# Fitting a minibinder to a bacterial dihydroneopterin aldolase/epimerase domain

The chemical problem at this site is that acidic, basic and hydrophobic side chains sit close together, mostly on helices and a connecting loop. A binder has to cover the greasy parts while finding acceptable neighbours for the charges. The target is a bacterial dihydroneopterin aldolase/epimerase domain-containing protein, and the binder is a helical minibinder of 84 residues. Every structure and binding effect here is computed, and none is measured in a laboratory.

Target sequence: MRILIEDLTFETILGILPHERTTPQRIRIDCAINYVYSDEQFINYADVASEIVRIMNDARFELIETALNVLASALKERFPLIDGLDLSIRKPDILPYCTVGVQQNFSF

Starting binder: MSKEEFKELLREMAERALRALEEMEERAEEAGDEEGLEAVRRRLDTLSIALRAFLNEADQAEDEASQESILEQQESIERSLLSQ

Modelled complex:
Amino acid sequence: MRILIEDLTFETILGILPHERTTPQRIRIDCAINYVYSDEQFINYADVASEIVRIMNDARFELIETALNVLASALKERFPLIDGLDLSIRKPDILPYCTVGVQQNFSF
Amino acid sequence: MSKEEFKELLREMAERALRALEEMEERAEEAGDEEGLEAVRRRLDTLSIALRAFLNEADQAEDEASQESILEQQESIERSLLSQ
Repeated sequence: MRILIEDLTFETILGILPHERTTPQRIRIDCAINYVYSDEQFINYADVASEIVRIMNDARFELIETALNVLASALKERFPLIDGLDLSIRKPDILPYCTVGVQQNFSF
Repeated sequence: MSKEEFKELLREMAERALRALEEMEERAEEAGDEEGLEAVRRRLDTLSIALRAFLNEADQAEDEASQESILEQQESIERSLLSQ
């Protein structure tokens, strides 16, 4: 079974540049979750989205790859039924002519 | 560096950050700052999760470049957690 959380968009502190450390920027996160579905076991996608937003806001990450690794570990711990994650974080406003970001796949 | 030596380095770094956050926790408790206390406790949780992630990556690191990348990421998250 695969849950899709697409275009999760919010402002947060992310990046190493001096203005990034003090000025929230808009980011976009896409998350796809592989898990074993059963009648008795569910993953609440609203809870996953809330956890992503909470961690991003609390940690104030400098590096996107750090954010991806920490998010993946935290989501697996809170939602043990997850057996795979596809995560991406994009900074749509950092360059005037394109959106940039990093994506990684995780298997558990 | 050997994987075991590298993992011990990561643990030592996290322990220093842990002690710094624990001092912040004590000050929040003494001040009766409930919001500050909850924020520090969330940062403590994040540090634990991050260390676990980086120890797992350290087991899979095949060269010194991979170890350097992991170290940079851990230094970065620790700096962020302590500077809030």

Binder helices 2 and 3 form the interface. Each candidate is made from, and compared with, the best design so far, which I call the parent. Mutations always refer to the binder.

## Candidate 1: Q84→R

Q84, the binder's last residue, hydrogen bonds to the backbone of target D58 and A59 and rests against target R60. The sequence containing Q84→R is predicted to bind more loosely.

Arginine keeps the bond to D58 but loses the one to A59, and it puts a positive charge beside R60. Both changes plausibly count against it, and the parent stays.

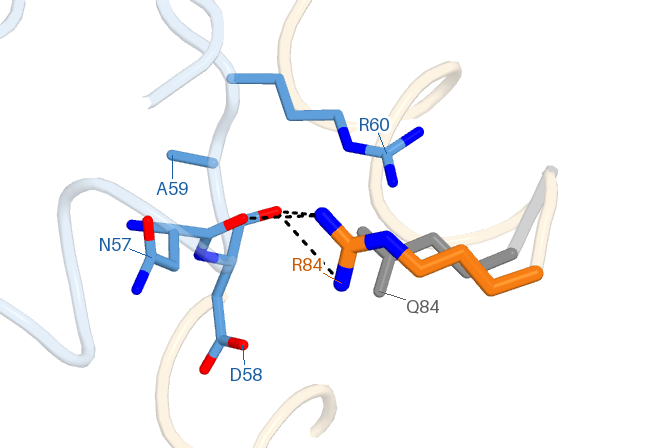
Q84→R near target D58, A59 and R60, with the old binder laid onto the new pose, the old side chain gray, the new one orange and target residues blue. Here and below, any dashes link polar atoms that lie close in one sampled model; the discussion ignores those that don't recur across predictions.

## Candidate 2: R42→E and S48→R

On helix 2, R42 forms a salt bridge with target D58 but also lies near the positive target R54. S48 has no steady contact. With the parent as the baseline, the pair greatly raises predicted affinity.

E42 lies against R54 and makes a backbone hydrogen bond with it, although it now shares a charge with nearby D58. Binder T46 gains hydrogen bonds to both of those residues, while R48 finds no steady partner. Relieving the repulsion with R54 is the likeliest explanation, but neither mutation is tested alone. Both go into the new parent.

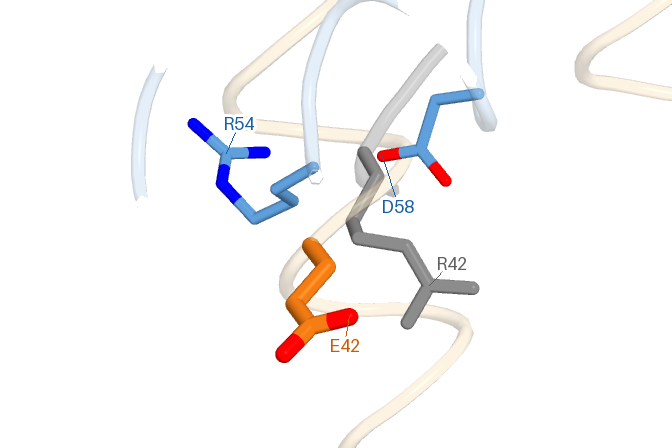
R42→E beside target R54 and D58.

## Candidate 3: F54→Y

Binder F54, on helix 2, sits against target T66. The computed verdict on F54→Y is that it probably makes a much worse binder.

Tyrosine still touches T66, so the contacts don't explain the drop. Its extra hydroxyl may lack room or a hydrogen-bond partner. Phenylalanine stays.

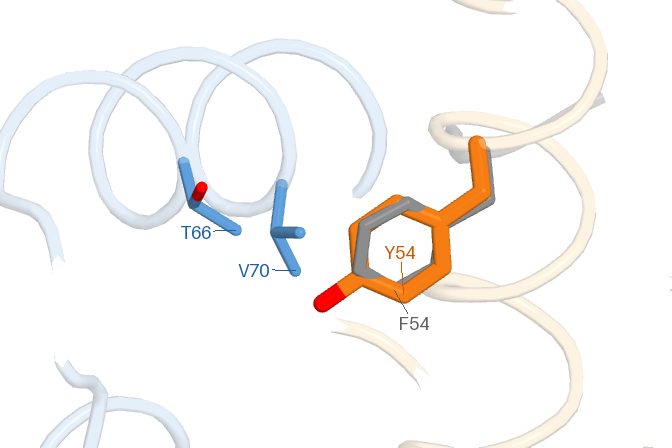
F54→Y with target T66 and V70.

## Candidate 4: I77→A and L81→Y

Both positions are on helix 3, where I77 contacts target A59 and F61, and L81 leans on target D58. Predicted binding with the two mutations worsens sharply.

The variant cannot be placed reliably on the target, so there are no new contacts to read. Alanine may leave a hydrophobic gap, or tyrosine may crowd its neighbours. The pair is dropped.

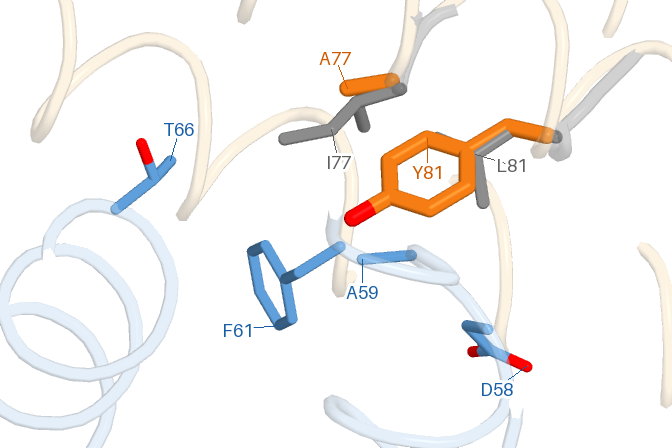
I77→A and L81→Y, laid onto the parent's pose, near target D58, A59, F61 and T66.

## Candidate 5: E42→L and E57→Q

These helix 2 glutamates serve different spots: E42 lies against target R54, and E57 hydrogen bonds to target N69. The sequence containing both mutations is expected to bind far more loosely.

L42 preserves the contact and backbone bond with R54, but offers it no negative charge. Q57 touches N69 without the hydrogen bond. Either loss could be responsible, and both glutamates stay.

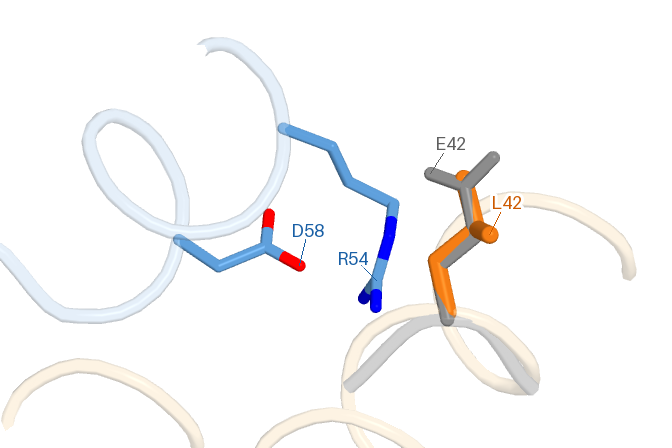
E42→L next to target R54 and D58.

## Candidate 6: M13→R

M13 belongs to helix 1 and makes no lasting contact with the target. Relative to the parent, M13→R leaves predicted affinity near baseline.

Arginine makes none either, presumably because the position is too remote. The mutation is not carried forward.

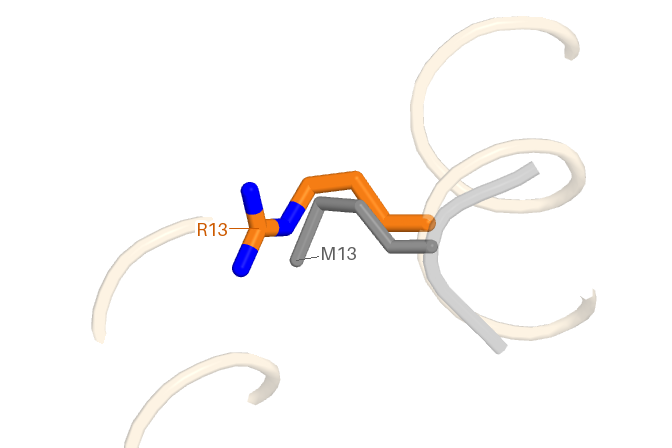
M13→R, with no target residue close enough to draw.

## Candidate 7: E42→D and R43→D

E42 reaches target R54, and its helix 2 neighbour R43 only grazes target D58. The modelling marks this pair as probably a far worse binder.

D42 loses the contact with R54, as does binder T46, and both new aspartates sit near the negative D58. Shorter reach and crowded acids are reasonable suspects, though their shares can't be separated. The parent stands.

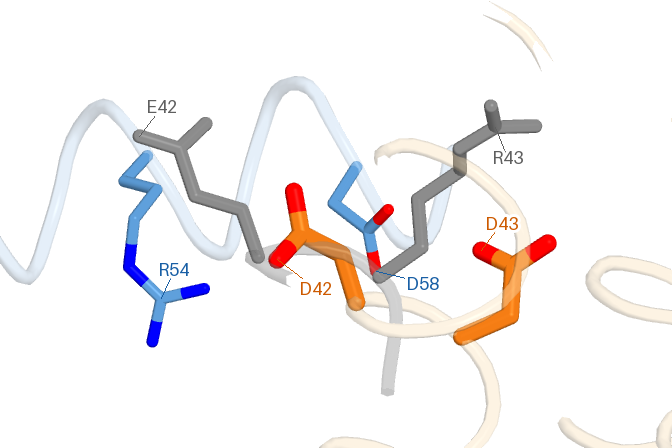
E42→D and R43→D with target R54 and D58.

## Candidate 8: E42→V and F54→Y

Here the mutations replace the glutamate against target R54 and the phenylalanine against target T66. Modelled binding with the combination worsens greatly.

No trustworthy pose emerges. F54→Y already does badly alone, so this says little about valine, although removing the acid beside R54 may add to the damage. Neither is kept.

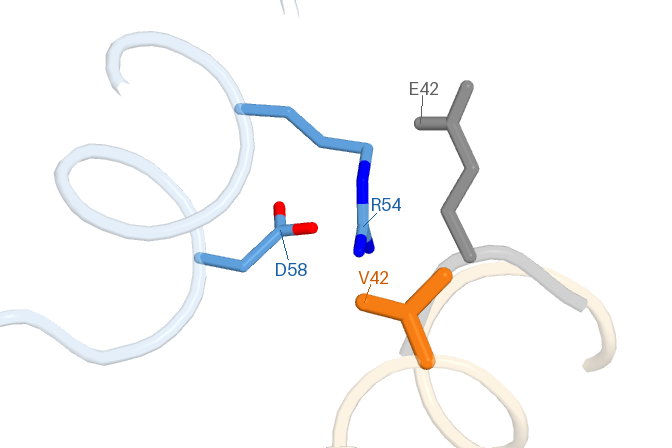
E42→V near target R54 and D58.

## Candidate 9: E42→P and Q84→V

In the parent, E42 makes its backbone bond with target R54, and Q84 bonds to the backbone of target D58. The sequence containing the pair is predicted to bind much more loosely.

P42 touches D58 instead of R54, binder T46 loses its hydrogen bonds to both, and V84 has no stable contact. Proline may distort helix 2, while valine's side chain cannot hydrogen bond. Both are discarded.

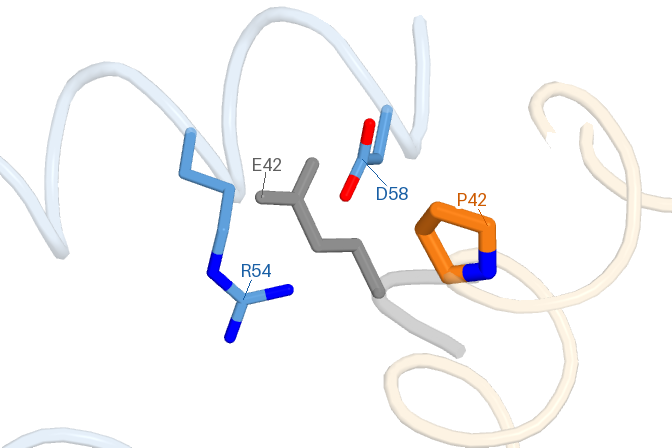
E42→P alongside target R54 and D58.

## Candidate 10: A53→V

A53, on helix 2, contacts target V70. Against the parent, A53→V raises computed affinity.

Valine keeps V70 and also reaches target N69, and binder S80 gains a contact with target A59. The extra methyl groups probably fill space that alanine leaves open beside a hydrophobic residue. The gain comes even though binder D45 loses a salt bridge with target R54. This becomes the parent.

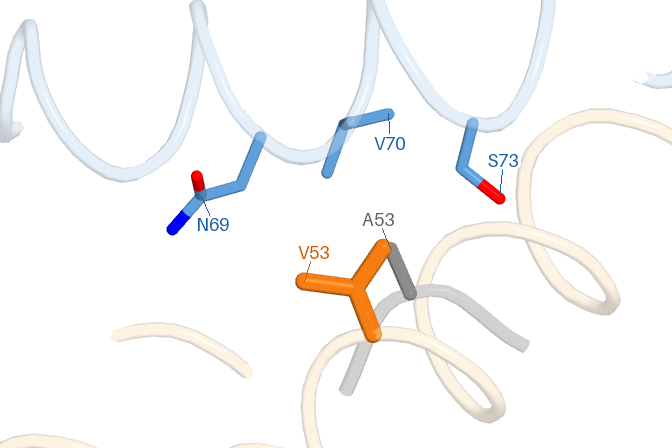
A53→V among target N69, V70 and S73.

## Candidate 11: R52→K

R52, on helix 2, forms a salt bridge with target E77. The prediction for R52→K is that it is probably a neutral change.

Lysine makes the same bridge, which suggests that either long, positive side chain will serve. The parent keeps arginine.

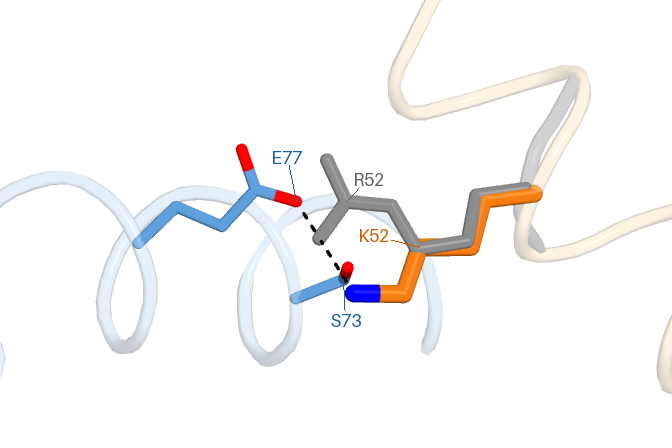
R52→K with target S73 and E77.

## Candidate 12: I49→W and E57→Q

On helix 2, I49 nestles against target S73 and A74, while E57 hydrogen bonds to target N69. Expected binding with these mutations worsens.

Tryptophan keeps A74, leaves S73 and spreads onto target I55, E77 and R78. Q57 hardly reaches N69. The broad ring may fit poorly, or the lost hydrogen bond may outweigh what it adds. Neither is adopted.

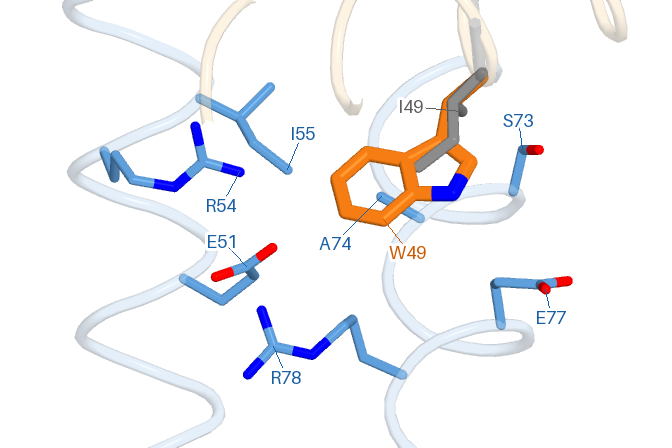
I49→W amid target I55, S73, A74, E77 and R78.

## Candidate 13: E29→R

E29 is a helix 1 residue without a regular target partner. The sequence containing E29→R is modelled to bind about as tightly as the parent.

Arginine also stays clear of the target, which probably explains why reversing the charge matters so little. The parent is unchanged.

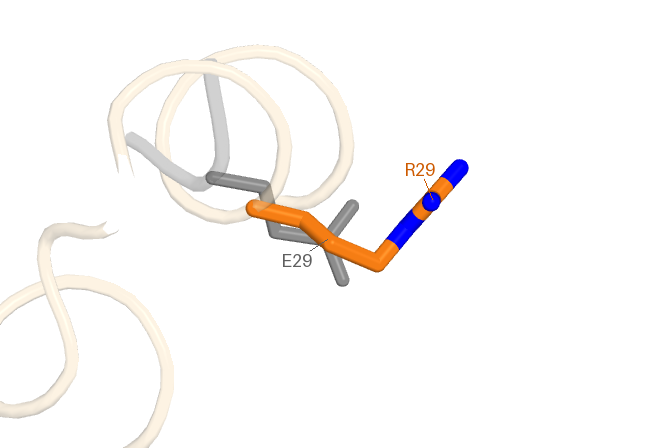
E29→R, with no target residue near enough to show.

## Candidate 14: I49→L

This time I49, the contact for target S73 and A74, is mutated alone. With the parent as the baseline, I49→L lowers predicted affinity.

Leucine retains both contacts and adds target E77, so lost contacts aren't the explanation. Isoleucine branches closer to the backbone and may suit these small residues better. As with tryptophan, touching more of the target is no guarantee of a better fit. I49 stays.

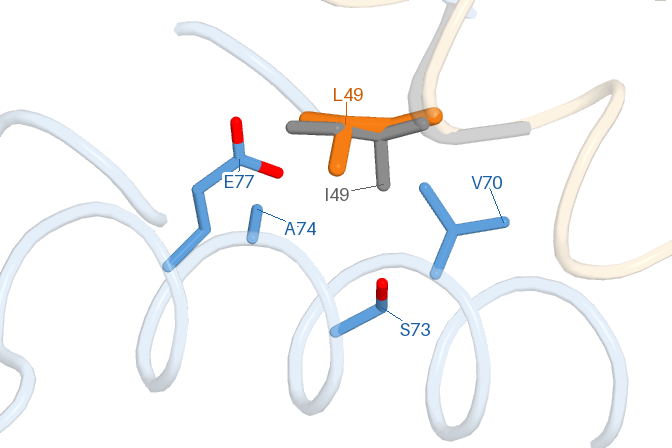
I49→L facing target V70, S73, A74 and E77.

## Candidate 15: T46→D

T46, on helix 2, hydrogen bonds to target R54. By the computed comparison, T46→D is probably a much worse binder.

Aspartate does form a salt bridge with R54, but it lands near target E51 and D58, and binder E42 loses its backbone bond with R54. The neighbouring acids probably cost more than the bridge returns. Threonine, which can engage R54 without bringing a charge, stays.

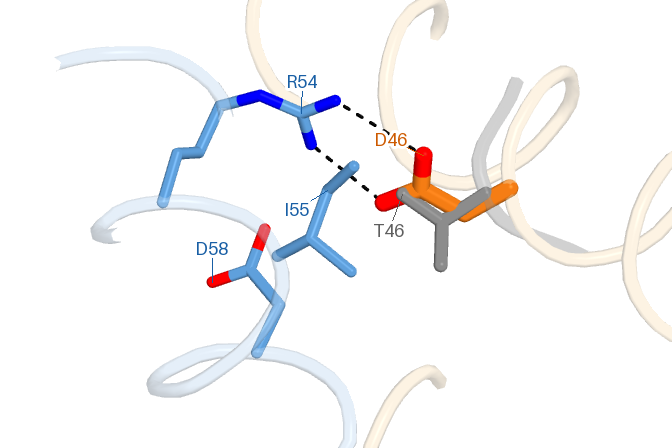
T46→D with target R54, I55 and D58.

## Candidate 16: R43→H

In the current parent, R43 on helix 2 makes a salt bridge with target D58. Predicted binding with R43→H holds roughly steady.

Histidine lies against D58 and hydrogen bonds to it, apparently an adequate substitute for the bridge. With no clear gain, R43 remains.

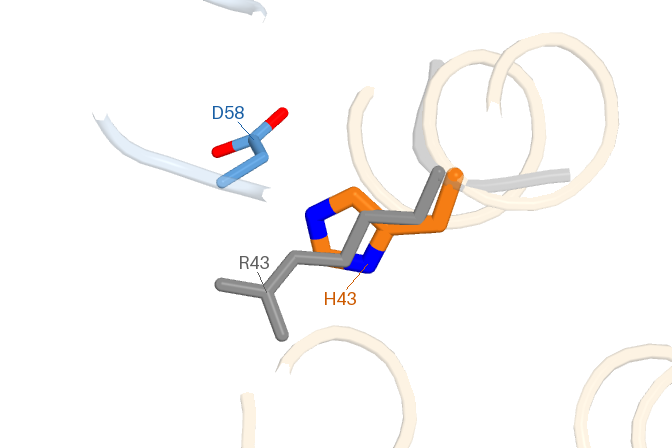
R43→H beside target D58.

## Candidate 17: S69→K

Binder S69, on helix 3, just brushes target L63. The sequence containing S69→K is expected to bind with essentially unchanged tightness.

Lysine's longer chain settles against L63, but this contact seems too peripheral to matter much. Serine is retained.

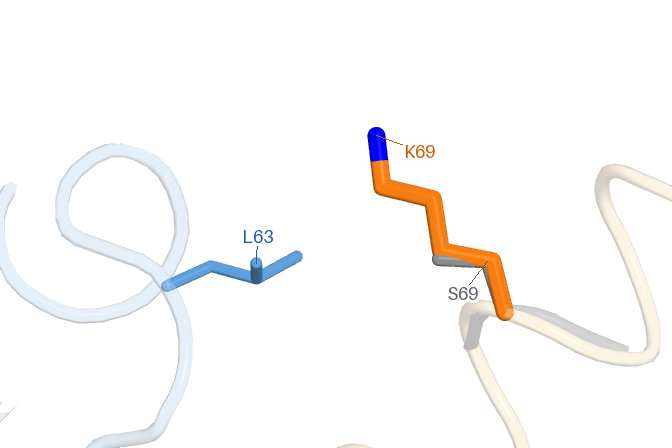
S69→K next to target L63.

## Candidate 18: A50→E

A50, on helix 2, makes only glancing contact with target V70. Relative to the parent, A50→E lowers modelled affinity steeply.

The complex has no dependable pose. Judging from the parent, glutamate would push a larger, charged group toward a hydrophobic surface, where shedding water is costly. Alanine stays.

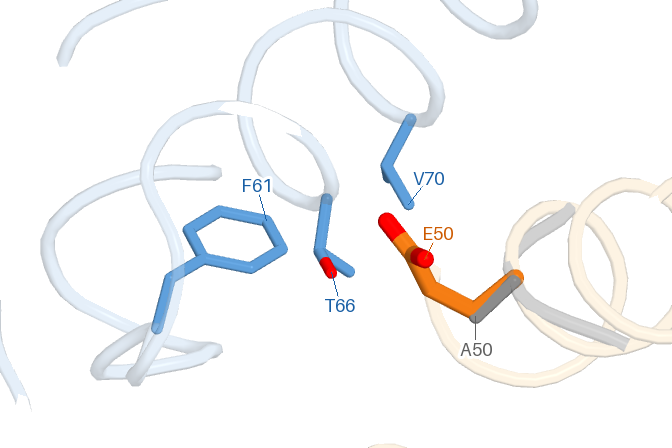
A50→E, laid onto the parent's pose, near target F61, T66 and V70.

## Candidate 19: S80→T

S80, on helix 3, hydrogen bonds to the backbone of target A59 and contacts both A59 and R60. The prediction for S80→T is probably a worse binder.

Threonine keeps the contacts but loses the hydrogen bond, perhaps because its methyl group turns the hydroxyl away. Binder Q84 gains a bond to the backbone of target D58, which apparently doesn't compensate. Serine stays.

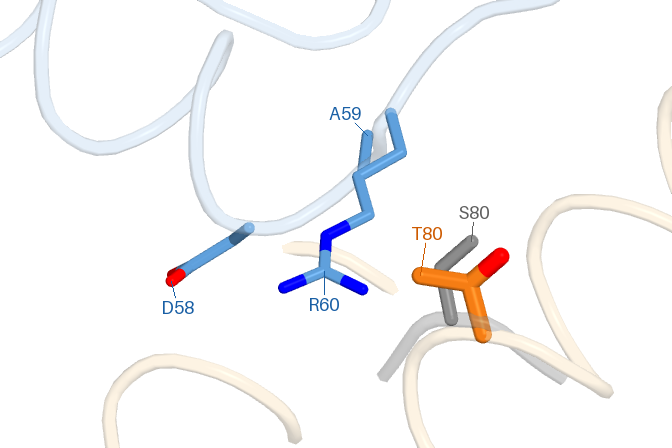
S80→T with target D58, A59 and R60.

## What this target wants from a binder

The best design is candidate 10, which carries R42→E, S48→R and A53→V. It has a confidently modelled interface and is predicted to bind far better than the starting design.

Final binder: MSKEEFKELLREMAERALRALEEMEERAEEAGDEEGLEAVRERLDTLRIALRVFLNEADQAEDEASQESILEQQESIERSLLSQ

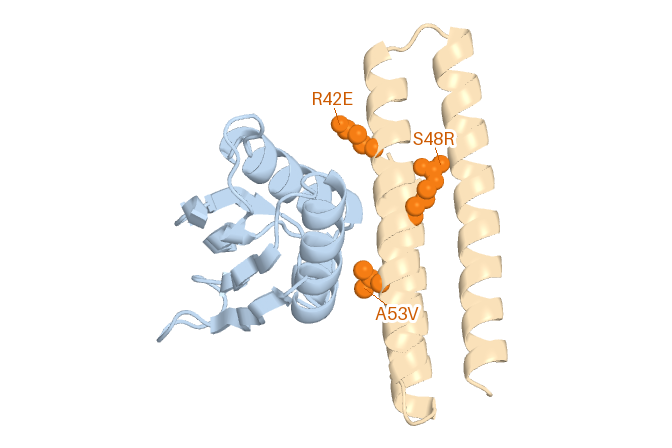
The final complex, with the target pale blue, the binder pale orange and the side chains that differ from the start as orange spheres.

Around target R54 and D58, the predictions favor glutamate at binder position 42, neutral threonine at 46, and arginine or histidine at 43. The case for E42 rests on paired mutations, but every candidate that replaces it fares much worse. Avoid aspartate at 46, and be wary of further acids near D58.

Along the target stretch from T66 to A74, they favor closely fitted hydrophobic side chains: isoleucine at 49, alanine at 50, valine at 53 and phenylalanine at 54. Avoid a bulky acid at 50 or a hydroxyl on the ring at 54. On either side, arginine or lysine at 52 pairs with target E77, and E57 bonds to target N69, though its contribution is never isolated.

On helix 3, the predictions favor keeping I77 and L81 together against target D58, A59 and F61, with serine at 80 and glutamine rather than arginine at 84, near target R60. Binder Q73 and S76 hydrogen bond to target E62 but are untested. The mutations at 13, 29 and 69 make little predicted difference.